An exposed phenylalanine sits at the heart of this site, flanked by a tryptophan, with a pair of arginines on one side and a glutamate and a lysine on the other. The target is a bacterial DUF6922 domain-containing protein, and the binder is an 84-residue helical miniprotein. All structures and binding changes here are computed, and none is measured.

Target sequence: MGNSEDKLKLNKQKVFRINWNFTEKVSIPGSFKDYLWEYKDFAPLEILIKRVLQYGNFEEIKEIFELYPDETFQIALKYPDIRRGVKFWIKKWKGSTI

Starting binder: QMDLYDILKNNYSKRELAKALAKALKDYRKKKTDEAEGTFFAVVNVFIKKASGEEKKFAENLKEQKDDKEYTKKAIKILEKMAQ

Structure prediction before any mutation:
Amino acid sequence: MGNSEDKLKLNKQKVFRINWNFTEKVSIPGSFKDYLWEYKDFAPLEILIKRVLQYGNFEEIKEIFELYPDETFQIALKYPDIRRGVKFWIKKWKGSTI
Amino acid sequence: QMDLYDILKNNYSKRELAKALAKALKDYRKKKTDEAEGTFFAVVNVFIKKASGEEKKFAENLKEQKDDKEYTKKAIKILEKMAQ
């Protein structure tokens, strides 16, 4: 019997094993600095996007997608702990940019 | 291009947003589809953006408790009152 705690714990274990693809450091937009507490002015693109998709509000998620559309799309599909509602919007926006 | 979030943010009153959020939450409880979850995510975030004080705290908690059957049942009643 799976419950919300068991599903979340399993997803965290899967995330731990995911290799990063976007290791280049980029400037952290001021609006996202609270999500990147261990970084000052620059962070690897992988964790910047992951944190915004994980913790950001709708406008912030749209912003990160607009800044890095292909990378955000790949990260949204790659990480299982990103909510389905967020994945839905990223997929919808990606389809519209074709 | 404007999406559902932009349309609601720019064109809906708080009362209308409460009605939209109640409907989105009912739909999500019923279907649990990706589209229903995405719609709820957009609508609750618009409500949070335009709410203040206790209404904002309520919507933030609703965002975290969206899968709790008893909590969401009570939340729908509260939202329907706000929409009146």

That phenylalanine is target F58, which binder helices 1 and 3 both cover. Every substitution is made in the binder, on the incumbent (the best design so far), and the residues it touches are the target's.

Start with E to D at position 37, where the helix 3 glutamate lies against target R84 and G85 and pairs with the arginine's charge. For this variant, binding probably improves greatly, and it becomes the incumbent. D37 keeps the packing but loses the salt bridge, so the contacts don't explain the gain. A shorter side chain may simply fit better against the glycine.

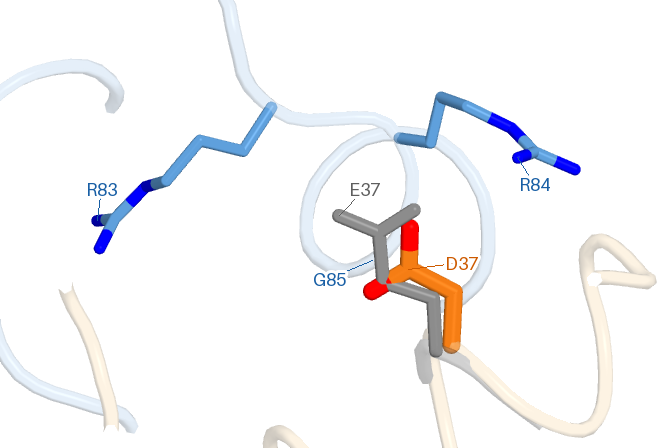
E to D at position 37 beside target R83, R84 and G85, with the old side chain gray, the new one orange and the target blue. Only one of the repeated predictions is pictured each time, with dashes for its possible hydrogen bonds; some don't hold up in repeat predictions, and the text doesn't count them.

Next comes K to P at positions 14 and 32. K14 has no lasting contact, while K32, in a loop, hydrogen-bonds to target R84 through its backbone. The predicted call is enhanced binding, so both are kept. P32 preserves that bond, and binder D37 gains one to the backbone of G85. Proline may stiffen the loop, though either substitution could be responsible.

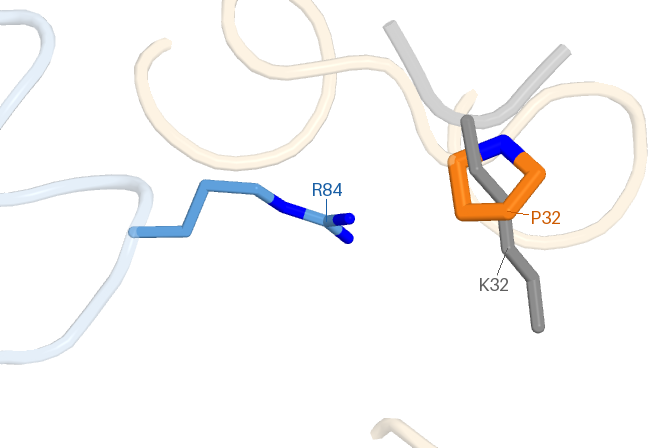
K to P at position 32, near target R84.

L to A at position 25 and A to L at position 51 change two residues with no steady target contact. The binder is expected to bind about as tightly, and the incumbent stays. Neither new residue engages the target, and binder N45 loses its hydrogen bond to the F58 backbone at no evident cost.

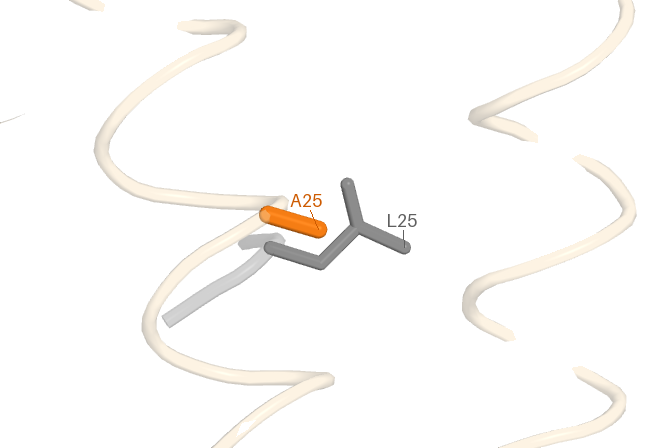
L to A at position 25, with no target residue close enough to draw.

Now take D to M at position 34 and F to D at position 41. D34 forms a salt bridge with target R84, and F41 nestles among F58, I61, R83 and V86. Given these, the binder will likely bind far worse, so both are dropped. No reliable bound structure emerges. Putting a charge into a largely hydrophobic pocket is the natural suspect, although a salt-bridging residue goes too.

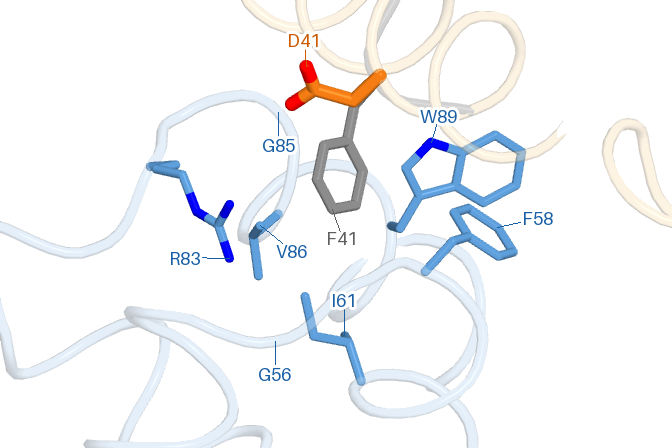
F to D at position 41, laid onto the earlier pose among target F58, I61, R83 and V86.

S to E at position 52 and K to V at position 66 alter loop residues that make no regular contact. This form is predicted to outperform the incumbent and replaces it. V66 only grazes target R83, but binder D37 now packs and forms a salt bridge with that arginine, and the backbone of binder K63 hydrogen-bonds to it. Binder D3 loses a hydrogen bond to W93. Removing a nearby positive charge may make R83 easier to accommodate, though the two substitutions aren't separated.

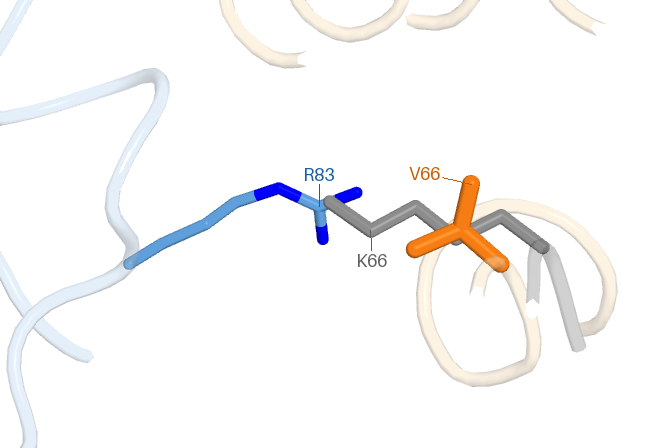
K to V at position 66, next to target R83.

The next variant has Y to W at position 5 and T to S at position 39. Y5 rests on target F58 and E59 and hydrogen-bonds to the glutamate, while T39 just brushes W89. Once these are in, predicted affinity is far lower, and the incumbent stands. S39 still brushes W89, but W5 lies against K62 instead, and binder D6 and K9 lose their salt bridges. The bulkier ring, lacking tyrosine's hydroxyl, plausibly unsettles helix 1.

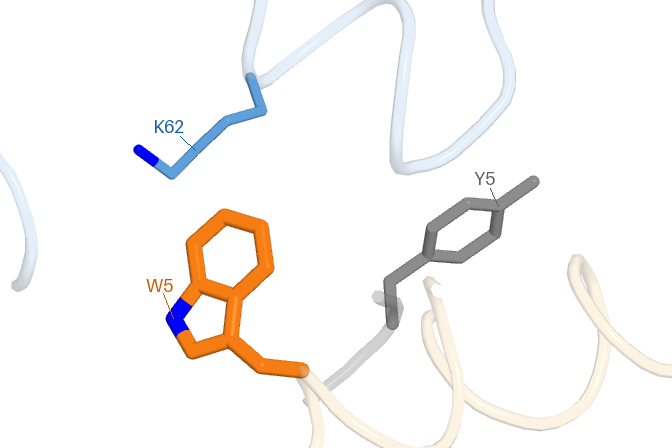
Y to W at position 5 near target K62, with the old binder laid onto the new pose.

Consider E to L at position 35 and N to H at position 45. E35 leans on target F88, and N45 both packs against F58 and bonds to its backbone. Binding probably remains about the same, so neither is adopted. L35 still meets F88, and H45 touches N57 and F58 without the hydrogen bond, which again looks dispensable.

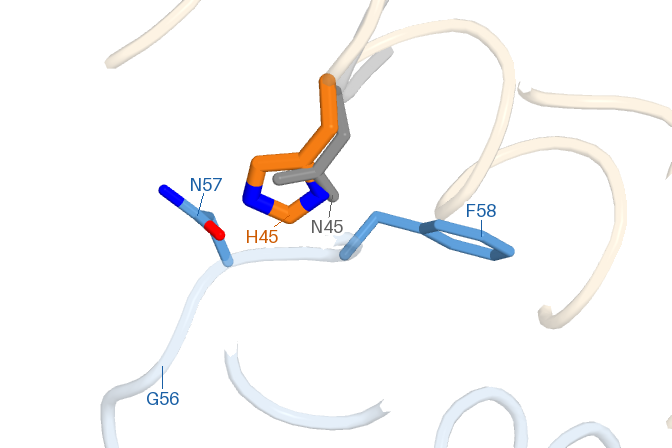
N to H at position 45, beside target G56, N57 and F58.

D to E at position 37 restores the original residue where aspartate now touches target R83, R84 and G85. The prediction is reduced binding, so aspartate stays. E37 pairs with R84 rather than R83 and loses the hydrogen bond to G85, while binder E64 picks up R83. Since the charge is unchanged, side-chain length seems to be what counts.

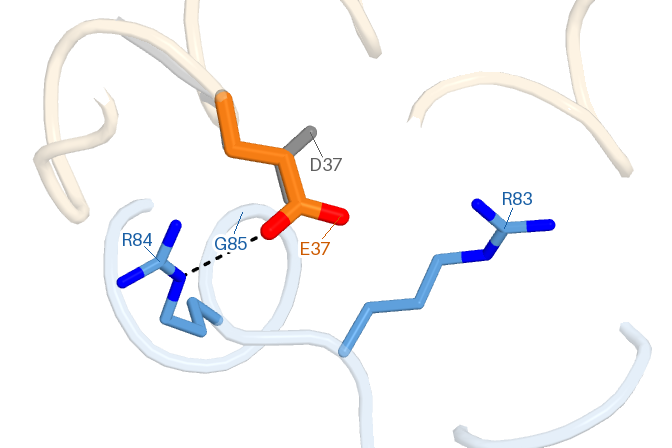
D to E at position 37, with target R83, R84 and G85.

A to Q at position 42 replaces a methyl group tucked against target F58 and W89. The binder is expected to bind less tightly, and alanine is retained. Q42 touches both rings, but binder D3 and L4 lose W89, and D6 loses K62. The longer, polar side chain probably wedges the binder's N-terminal end away.

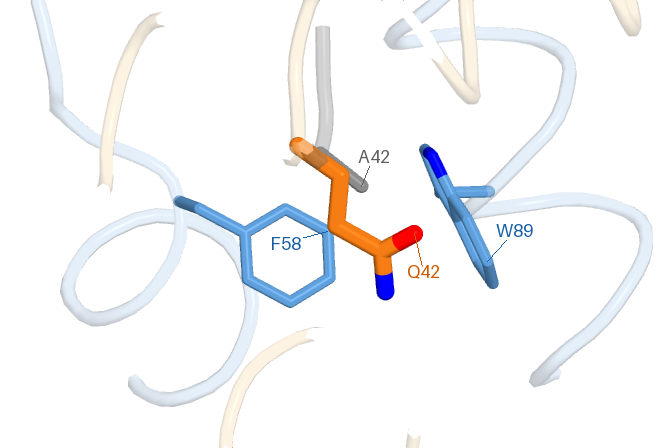
A to Q at position 42, against target F58 and W89.

K to S at position 9 changes a helix 1 lysine that pairs with target E59. With serine, the binder will likely bind much as before, leaving the incumbent in place. S9 makes no lasting contact, but binder K49, already paired with E59, now packs against it too and may suffice.

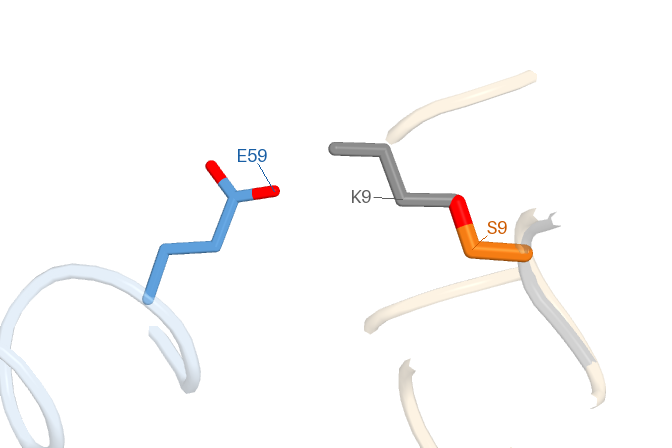
K to S at position 9, near target E59.

L to I at position 4 and F to L at position 40 involve residues resting on target W89 and R83, respectively. This form is predicted to perform on a par with the incumbent and isn't kept. I4 still covers W89, while L40 only skims R83, suggesting that the ring at position 40 contributes little.

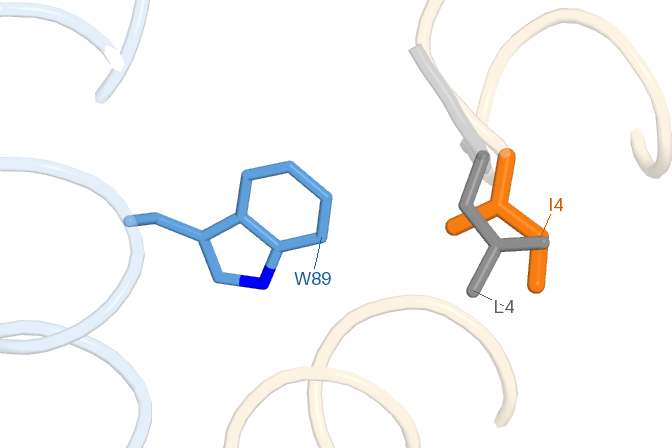
L to I at position 4, beside target W89.

Then there is D to G at position 37 with A to G at position 42. D37 engages target R83, R84 and G85, and A42 meets F58 and W89. With both glycines in, computed affinity is far lower, and the variant is discarded. No dependable binding mode is found. Two contacting side chains vanish, and glycine may also loosen helix 3, so the blame can't be divided.

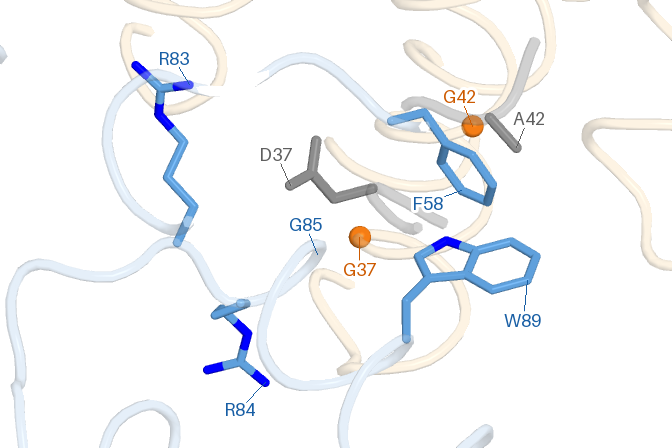
Glycine substitutions at positions 37 and 42, facing target F58, R83, R84, G85 and W89.

D to Y at position 3 comes with E to T at position 35. D3 touches target F58 and W89 and forms a salt bridge with K62, while E35 lies on F88. Binding probably deteriorates, so the incumbent holds. T35 keeps its contact, but Y3 has no steady partner, and binder D6 also lets go of K62. Losing both acidic partners of that lysine is a plausible cause.

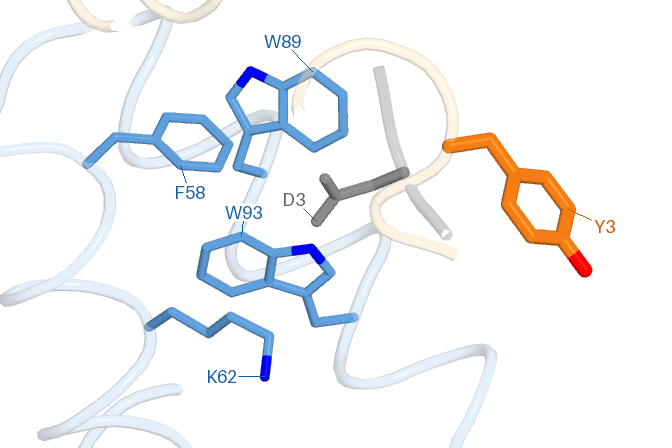
D to Y at position 3, near target F58, K62, W89 and W93.

Y to W at position 28 and E to K at position 35 affect a glancing contact with target R84 and the packing on F88. The predicted call is no real change, and neither is carried forward. Both contacts persist, though binder D37 slips off R84. F88 appears indifferent to its neighbor's charge, perhaps because it mainly meets the side chain's carbon atoms.

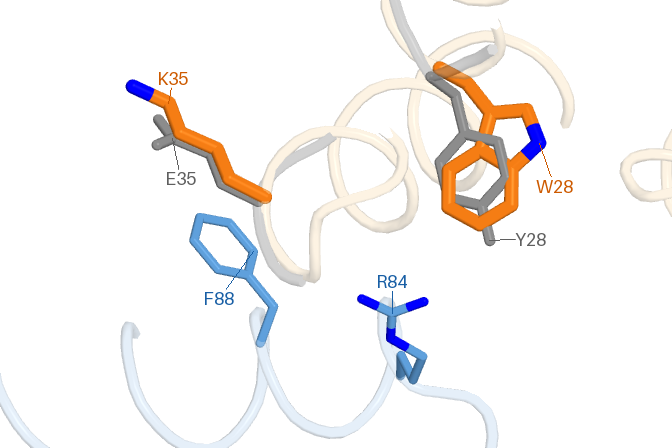
E to K at position 35 and Y to W at position 28, with target R84 and F88.

In L to F at position 4 and K to R at position 49, the leucine covers target W89 and the lysine pairs with E59. The binder is expected to bind about equally well, so the incumbent remains. F4 and R49 take over those roles, as their similar chemistry would suggest. Binder D3 loses W89 and D6 loses K62, apparently without penalty.

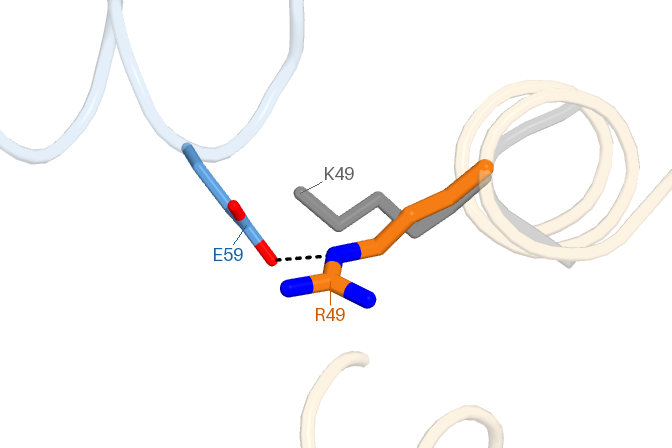
K to R at position 49, beside target E59.

D to E at position 3 is paired with E to Q at position 35. The old residues contact target F58, W89 and K62, and F88, respectively. The binder will likely bind no differently, and the pair is set aside. Q35 stays on F88, while E3 trades F58 and W89 for W93 and keeps the K62 salt bridge. Binder D6 loses its own, so one acid on that lysine may be enough.

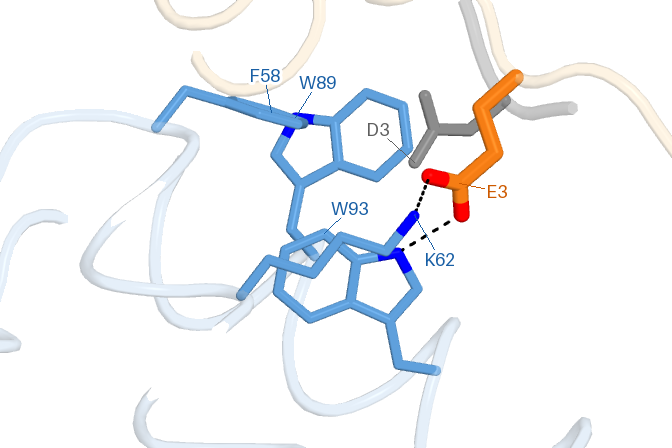
D to E at position 3, among target F58, K62, W89 and W93.

D to L at position 34 replaces an aspartate that packs and forms a salt bridge with target R84. This form is predicted to match the incumbent, which stays. L34 lies against R84 and F88, perhaps making up in packing what it loses in charge. That tolerance points toward position 41 in the earlier paired loss, though methionine was never tried alone at 34.

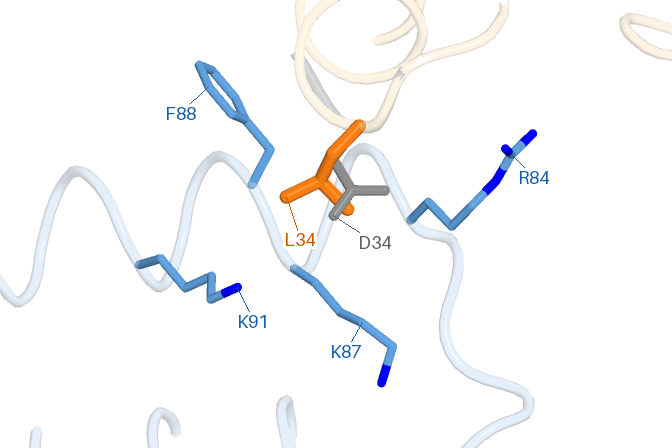
D to L at position 34, with target R84, K87, F88 and K91.

The best design carries E to D at position 37, K to P at positions 14 and 32, S to E at position 52 and K to V at position 66. It is predicted to bind far better than the start, with a confidently modelled interface.

Final binder: QMDLYDILKNNYSPRELAKALAKALKDYRKKPTDEADGTFFAVVNVFIKKAEGEEKKFAENLKEQVDDKEYTKKAIKILEKMAQ

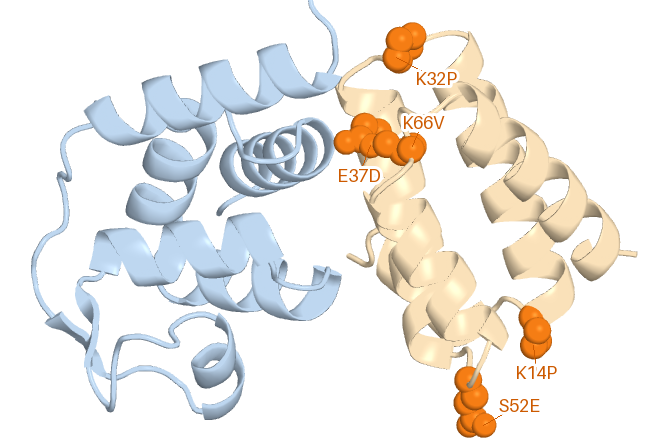
The final complex, with the target pale blue, the binder pale orange and the substituted side chains as orange spheres.

For this target, the predictions favor a binder whose helix 3 offers a short acid at position 37 to target R83 and G85, and a small alanine at 42 to F58 and W89. Paired substitutions also suggest keeping phenylalanine at 41 in the hydrophobic pocket, tyrosine at 5 against F58 and E59, and an acid at 3 for K62. Binder position 4 accepts several hydrophobic residues, and 9, 34, 35, 40 and 45 allow some latitude. The predictions argue against lengthening 37 or 42, placing glycine at both, burying a charge at 41, or putting bulkier rings at 3 and 5.